Student: The target is a bacterial DUF892 family protein, with this sequence: MNSDDSIPNLAEIFRPALERVALEQRPLLIALAERLAADRYREWANAAGAESVRAQLLACAAREEDIASRIEALHPGAEASQREILEKNPDLQQLNRSLFEGRPVSQQYAIQAQGERLGAATWRSIAQQQTDPSAREVYLACAVLEEESALVLETLLNAEP

The starting design is a 77-residue minibinder: GRAERERKLAVYNEQLKAAEARAIRVIIQQDEDADAADGGEGSAERKREEKEDDLRAIRDIKRNAERAFEFAKLFVR

Folding the sequences together gives this model.
């Protein structure tokens, strides 16, 4: 089973990329990461042996895309901003890939589950500062979606020796 | 065994949102619950292993919560 020493600290790893981005645009960097996560969930689903596991992982992929879409909808000019984020962080996709590459699937699940919990905490913290109730509800909904995917992965980790 | 562990983890997940300040008390409470449920030496060995797994899971939850809190600060003023 994975230990804390083997799981990278995602918060520290992504800090430099986030610090290159204006505060108000940082949620759009997470949205990009959500779309990368959706692709990874589909890769895991494609390799899963059990139909129930495949279905759960595909549901996680859909949740990640839903989160990304909701966050993007809250930000005017999201597409242009995300292009700028990628220009400032041209290695972002490789940085993300390197977290998982070469590791057993169980470690990959543990890394992604950490990411889900980081996202959830982020959305809840942003929600606390929202004065617009409609925006607050979107951030809180996104936090719940992150937590649902985290629970799927954490449950799969406990089911596999 | 596994079914019991899954239920304990689900309970811990629900509690994670309530208060981080209670994480230490959960470690103490599980130690007390395991002792109360244990009646024999073979049972004591199995309970010790379950307690160690539970303590590791709780420490992981606490550490992940700390990382999540520090990460979230990057998004708020």
């Amino acid at each position: 089973m994975n230990s804390d020493d083997s799981i990278p600290n995602l918060a520290e790893i992504f800090r430099p990329a986030l610090e290159r981005v204006a505060l108000e645009q940082r949620p759009l960097l997470i949205a990009l990461a959500e779309r990368l996560a959706a692709d990874r969930y589909r890769e895991w689903a494609n390799a899963a042996g059990a139909e129930s596991v495949r279905a759960q992982l595909l549901a996680c992929a859909a949740r990640e895309e839903d989160i990304a879409s909701r966050i993007e909808a809250l930000h005017p000019g999201a597409e242009a901003s995300q292009r700028e984020i990628l220009e400032k962080n041209p290695d972002l996709q490789q940085l993300n890939r390197s977290l998982f590459e070469g590791r057993p699937v169980s470690q990959q699940y543990a890394i992604q589950a950490q990411g889900e919990r980081l996202g959830a905490a982020t959305w809840r913290s942003i929600a606390q500062q929202q004065t617009d109730p409609s925006a607050r509800e979107v951030y809180l909904a996104c936090a719940v979606l992150e937590e649902e995917s985290a629970l799927v992965l954490e449950t799969l980790l406990n089911a596999e020796p | 065994g596994r079914a019991e562990r899954e239920r304990k983890l689900a309970v811990y997940n629900e509690q994670l949102k309530a208060a981080e300040a209670r994480a230490i008390r959960v470690i103490i409470q599980q130690d007390e619950d395991a002792d109360a449920a244990d009646g024999g030496e073979g049972s004591a060995e199995r309970k010790r292993e379950e307690k160690e797994d539970d303590l590791r899971a709780i420490r992981d939850i606490k550490r992940n919560a700390e990382r999540a809190f520090e990460f979230a600060k990057l998004f708020v003023r």

Where do they meet?

Tutor: The binder's second helix and tail lie against a mostly helical site, where the target's nonpolar Leu18, Ile30, Leu118 and Ile126 sit among polar residues such as Asn9 and Gln114. All structures and binding changes here are computed, not measured in a lab. Each variant is compared with the baseline, the best design so far.

Student: What does R67P do? In the second helix, binder Arg67 rests against target Asn9 and hydrogen-bonds to Gln114.

Tutor: The predicted effect is negative, and the variant has no reliable placement on the target. Proline cannot supply that hydrogen bond and probably strains the helix too.

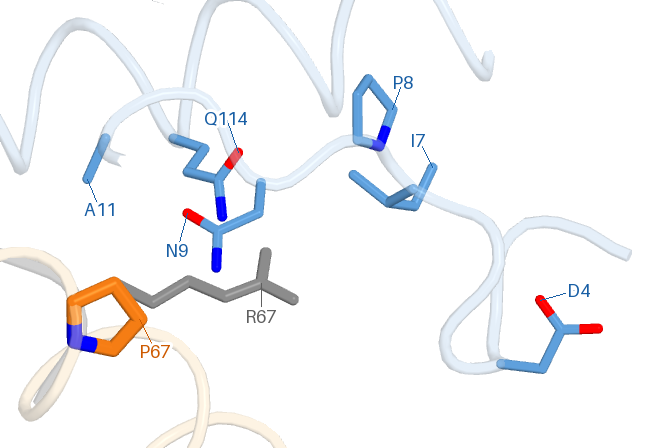
R67P is shown with the old side chain in gray, the new one in orange, and target residues including Asn9 and Gln114 in blue. Here and below, any dashes link polar atoms that lie close in one sampled model; some don't hold up in repeat predictions, and the text doesn't count them.

Student: And F75Y? Binder Phe75 nestles among target Leu18, Arg26, Pro27, Ile30, Thr122 and Ile126.

Tutor: It is expected to hurt badly. No dependable complex emerges, perhaps because this largely nonpolar pocket accommodates an added hydroxyl poorly.

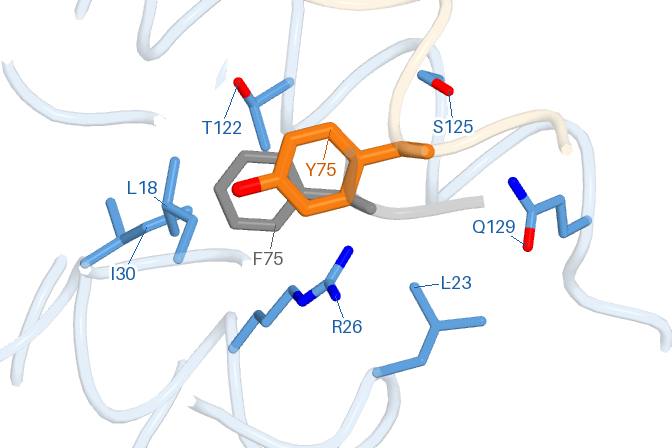
F75Y is shown with target Leu18, Arg26, Ile30 and Thr122.

Student: What about F75I, in that same pocket?

Tutor: It underperforms by a wide margin in silico, also without a clear binding arrangement. Being nonpolar seems insufficient: the shorter, branched isoleucine probably cannot fill the space as a flat ring does.

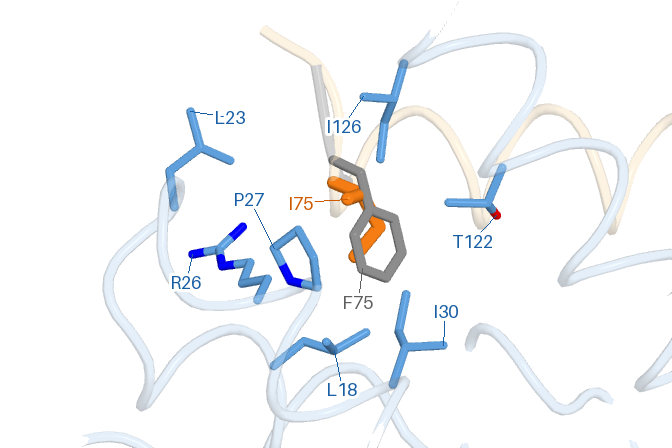
F75I appears among target Leu18, Pro27, Ile30 and Ile126.

Student: Next door, binder Val76 touches target Ser125, Ile126 and Gln129. How does V76S fare?

Tutor: It is expected to hurt, and the binder's position becomes uncertain. Small, polar serine likely gives up valine's nonpolar contact.

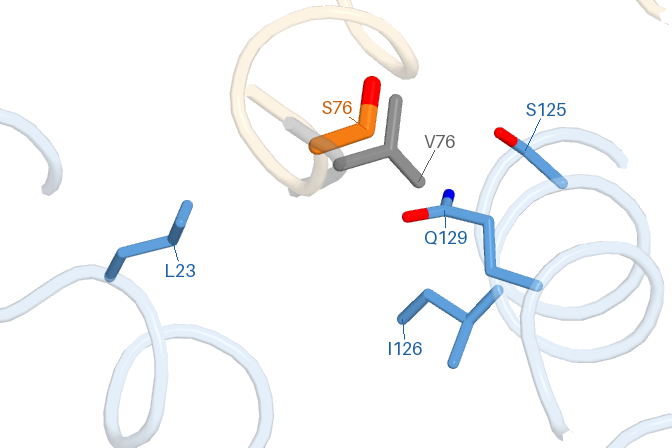
V76S is drawn beside target Ser125, Ile126 and Gln129.

Student: E50R changes binder Glu50, a second-helix residue with no consistent target contact. What happens?

Tutor: The predicted effect is positive, making this the baseline. Arg50 has no consistent partner either. Elsewhere, binder Tyr12 meets target Ser125 and binder Gln15 hydrogen-bonds to target Gln128, while binder Val76 leaves target Ser125 and Ile126. The charge reversal may matter, but local contacts do not explain the gain.

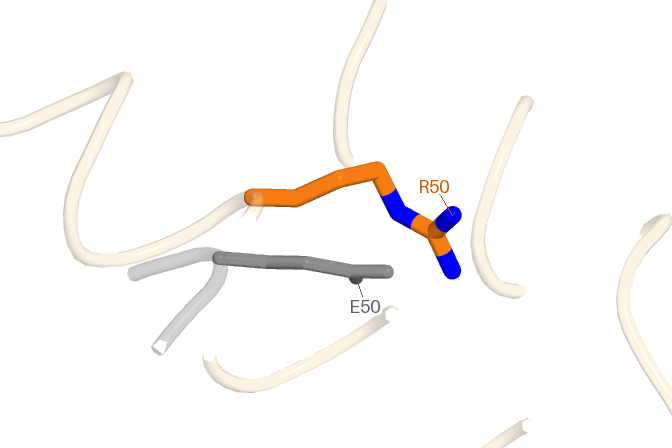
E50R is shown with no target residue close enough to draw.

Student: What about R67K? Binder Arg67 now bonds to the backbone of target Pro8, besides contacting Asn9 and Gln114.

Tutor: The predicted effect is strongly negative, with no trustworthy arrangement of the pair. Lysine keeps the charge, so arginine's reach and forked hydrogen-bonding head probably matter.

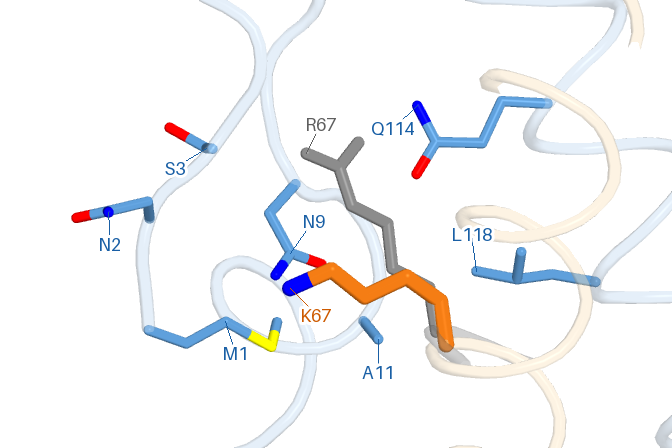
R67K is laid onto the earlier design's pose, near target Asn9 and Gln114.

Student: The binder's terminal Arg77 leans on target Leu23. What does R77E do?

Tutor: The predicted effect is neutral, so the baseline keeps arginine. Glu77 still touches target Leu23, while binder Arg63 and Asn64 pick up target Ile7 and Gln114, respectively. Either charge appears tolerable at this end.

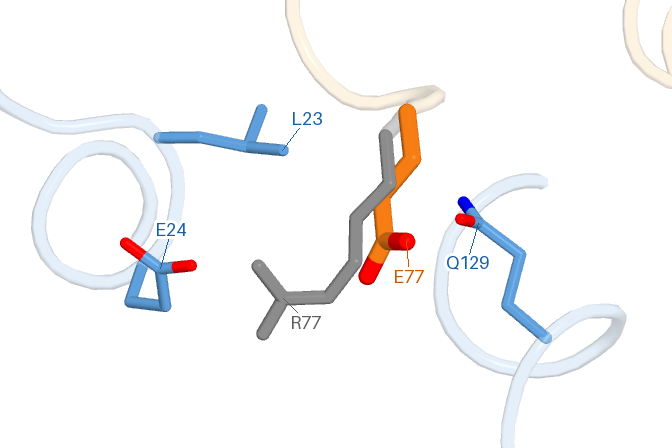
R77E appears with target Leu23, Glu24 and Gln129.

Student: And L74W? Binder Leu74 lies against target Arg15 and Leu18, with a backbone hydrogen bond to Arg26.

Tutor: It underperforms heavily in silico. Tryptophan keeps those contacts and adds target Glu19, but the binder shifts. The bulky ring may fit only by disturbing the wider interface.

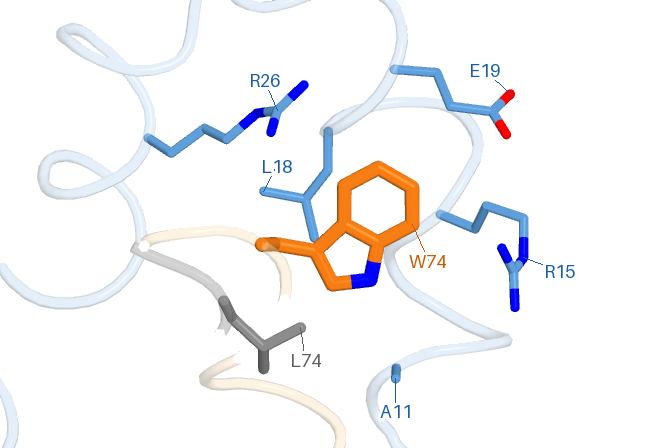
L74W is drawn with target Arg15, Leu18, Glu19 and Arg26.

Student: Binder Asn64 only grazes target Gln114 and Leu118. How does N64V turn out?

Tutor: It is expected to hurt greatly, and no convincing complex forms. Such light contacts hardly explain that, though branched valine may suit this helical position poorly.

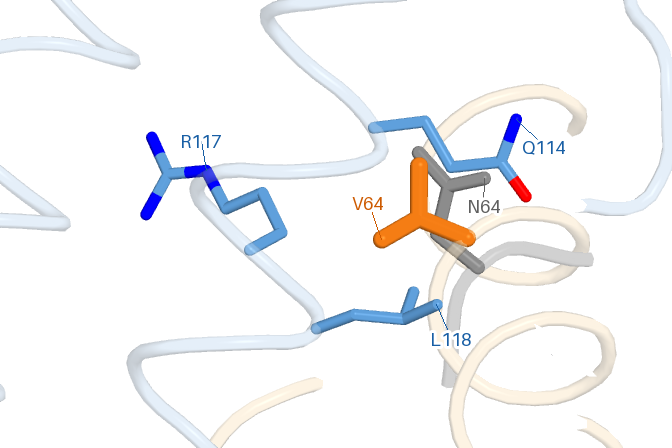
N64V is laid onto the earlier design's pose, beside target Gln114, Arg117 and Leu118.

Student: What about F71I? Binder Phe71 sits against target Ala11, Leu18, Ile30 and Leu118.

Tutor: The predicted effect is sharply negative, leaving the binder's placement unresolved. As at position 75, the ring probably spans a nonpolar surface that isoleucine cannot cover.

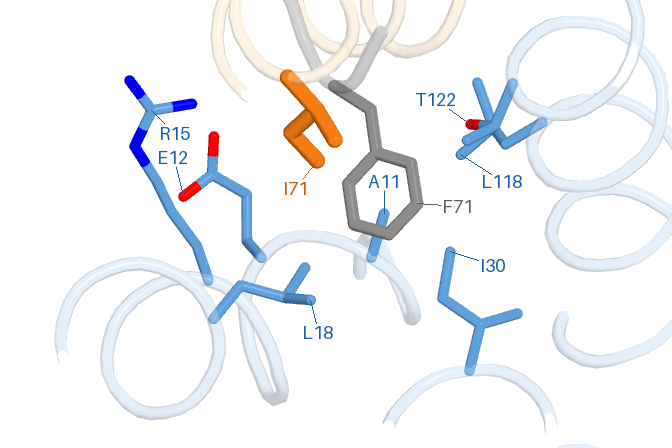
F71I is shown among target Ala11, Leu18, Ile30 and Leu118.

Student: Its neighbour on the binder, Glu70, has no lasting target contact. What does E70Y do?

Tutor: It outperforms the baseline in silico and is carried forward with E50R. Tyr70 lies against target Ala11, Glu12 and Arg15, hydrogen-bonding to the latter two, although binder Gln15 loses its bond to target Gln128. A ring with a polar tip plausibly suits this partly charged surface.

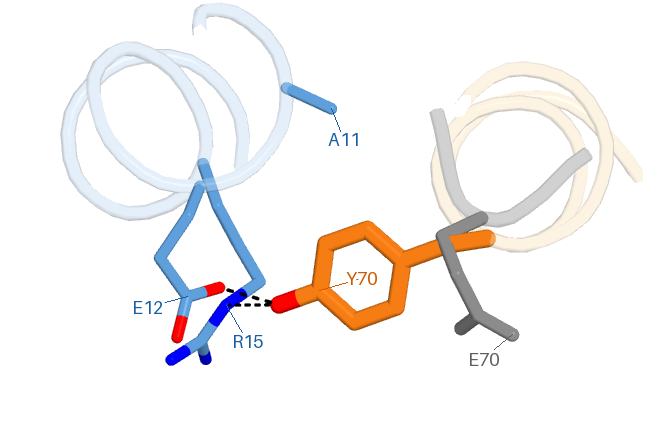
E70Y appears beside target Ala11, Glu12 and Arg15.

Student: Earlier in that helix, binder Asp53 also lacks a regular partner. What about D53R?

Tutor: It is expected to help greatly, and it joins the baseline. Arg53 forms a salt bridge with Glu160 in the target's tail. On the first helix, binder Val11, Tyr12 and Leu16 gain contacts with target Gln128, Arg124 and Ala121, respectively, though binder Tyr70 lets go of target Glu12. Replacing a negative charge with a positive one near an acidic residue is the likely benefit.

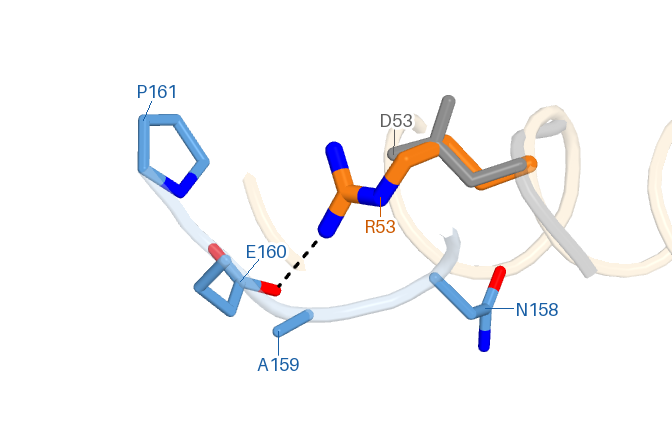
D53R is shown with the old binder laid onto the new pose, near target Asn158 and Glu160.

Student: With binder Arg53 bridging to target Glu160, how does R53K compare?

Tutor: It performs about equally in silico, so arginine stays. Lys53 hydrogen-bonds to the backbone of target Asn158 and Glu160, while binder Arg50 loses a salt bridge that it makes to target Glu160 in the baseline. Either long, positive side chain seems to serve.

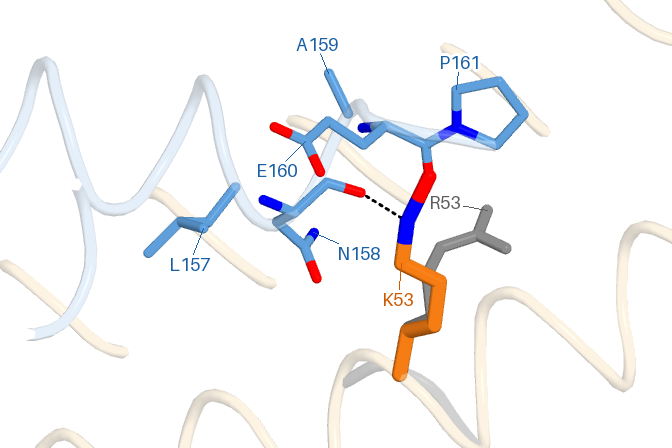
R53K is drawn beside target Asn158, Ala159 and Glu160.

Student: And R67Q? Binder Arg67 currently bonds to target Gln114 and the backbone of Ile7 and Pro8, and touches Asn9.

Tutor: The predicted effect is strongly negative. Gln67 keeps the bond to target Gln114 but loses the loop contacts, and several first-helix contacts go too. Glutamine apparently cannot hold the target's loop and helix together.

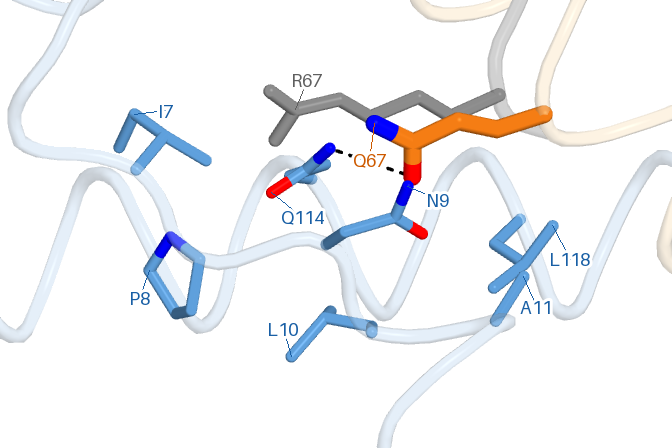
R67Q appears with target Ile7, Pro8, Asn9 and Gln114.

Student: Binder Ala72 rests on target Ala121. What comes of A72T?

Tutor: It underperforms in silico. Thr72 adds contact with target Ser125, but binder Ile27 loses target Glu154 and Thr155, and binder Arg22 approaches the like-charged target Arg124. Extra bulk here may disturb how the first helix sits.

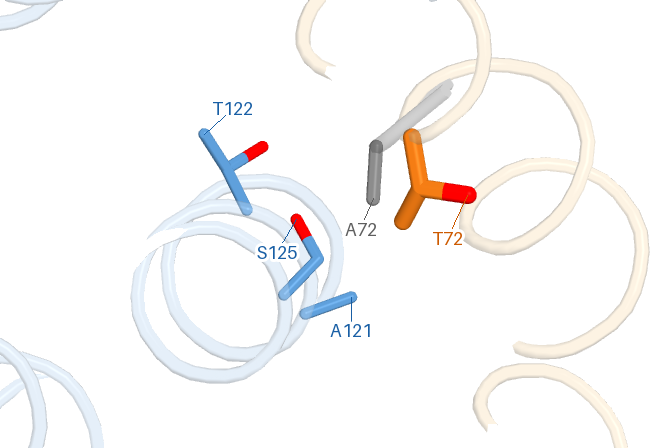
A72T is shown facing target Ala121, Thr122 and Ser125.

Student: What about I27H? On the first helix, binder Ile27 touches target Glu154, Thr155 and Asn158.

Tutor: It is expected to hurt considerably. His27 hydrogen-bonds to target Asn158 but loses the other two contacts, and the bridge from binder Arg50 to target Glu160 disappears. The new bond probably cannot replace isoleucine's nonpolar fit.

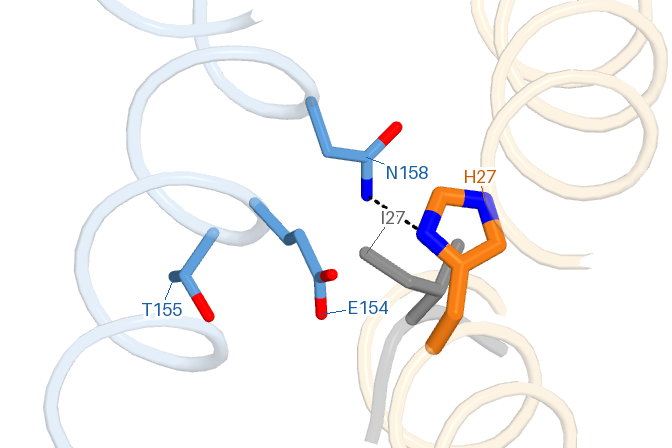
I27H is drawn with target Glu154, Thr155 and Asn158.

Student: How does R53Q fare, given that binder Arg53 pairs with target Glu160?

Tutor: It underperforms severely in silico. Gln53 finds no stable partner, and binder Val26 and Ile27 lose target Leu151 and Glu154, respectively. Since lysine matches arginine while glutamine and aspartate fall far behind, positive charge looks like the key property.

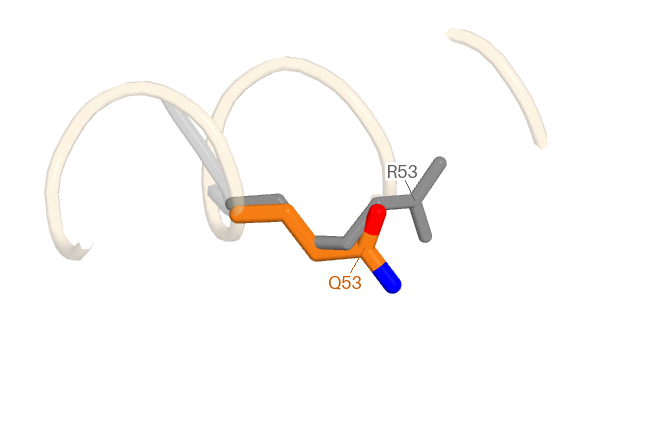
R53Q is shown with the old binder laid onto the new pose and no target residue near enough to draw.

Student: And R67N, where binder Arg67 links target Ile7, Pro8 and Asn9 with Gln114?

Tutor: The predicted effect is large and negative. Asn67 merely brushes target Asn9, Ala11 and Leu118, without arginine's hydrogen bonds. It is probably too short, and together with proline, lysine and glutamine it suggests that this position needs both arginine's reach and its multiple hydrogen-bond donors.

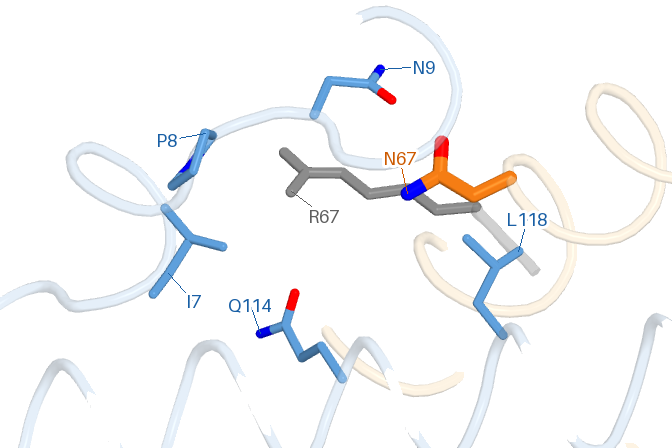
R67N appears near target Pro8, Asn9, Gln114 and Leu118.

Student: Binder Ala57, on the second helix, makes only glancing contact with target Asn158. What does A57V do?

Tutor: It is expected to help, and becomes the baseline. Val57 settles against target Leu157 and Asn158, and binder Arg22 gains a salt bridge to target Glu148. Binder Arg53 loses its bridge to target Glu160 but still touches it, and now rests on Asn158 too. The somewhat larger nonpolar side chain probably fills spare room.

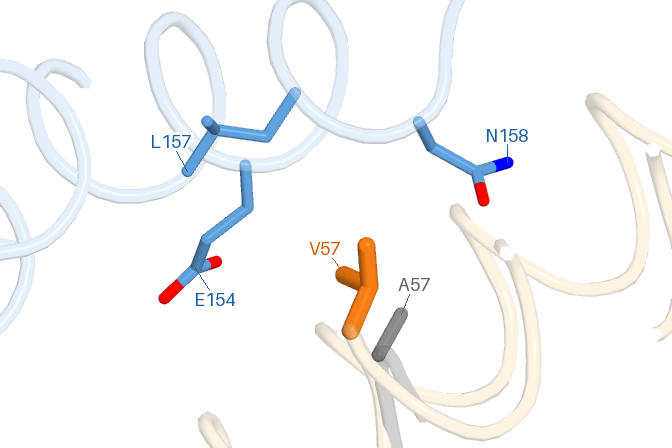
A57V is shown beside target Glu154, Leu157 and Asn158.

Student: Which design is best overall?

Tutor: The one combining E50R, D53R, A57V and E70Y. It far outperforms the start in silico, and its interface is predicted with confidence. Its sequence is: GRAERERKLAVYNEQLKAAEARAIRVIIQQDEDADAADGGEGSAERKRERKERDLRVIRDIKRNAERAFYFAKLFVR

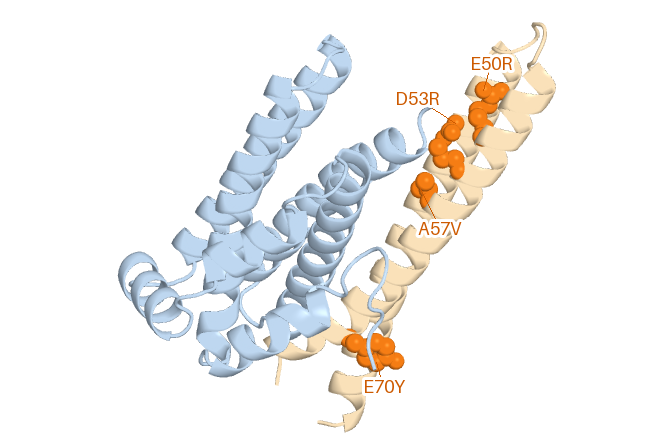
The whole final complex shows the target in pale blue and the binder in pale orange, with the side chains changed from the start as orange spheres.

Student: So what does this target want from a binder?

Tutor: The predictions favor phenylalanine at binder positions 71 and 75, covering the nonpolar patch around target Leu18 and Ile30, with binder Leu74 and Val76 alongside and a small alanine at 72. They favor arginine at 67, linking the target's Pro8 backbone to Gln114, and asparagine over valine at 64. Tyrosine is preferred to glutamate at 70, although its contacts do not persist in the final complex.

Near the target's tail, they favor a long, positive side chain at binder position 53 and arginine at 50, both close to target Glu160. Compact, nonpolar Ile27 and Val57 on the binder cover the surface around target Asn158. Binder position 77 accepts either charge.

They disfavor swapping either phenylalanine for isoleucine, adding a hydroxyl at 75, adding bulk at 72 or 74, putting polar residues at 27 or 76, removing the positive charge at 53, and replacing Arg67, even with lysine. An added contact is not expected to help when it costs the fit elsewhere.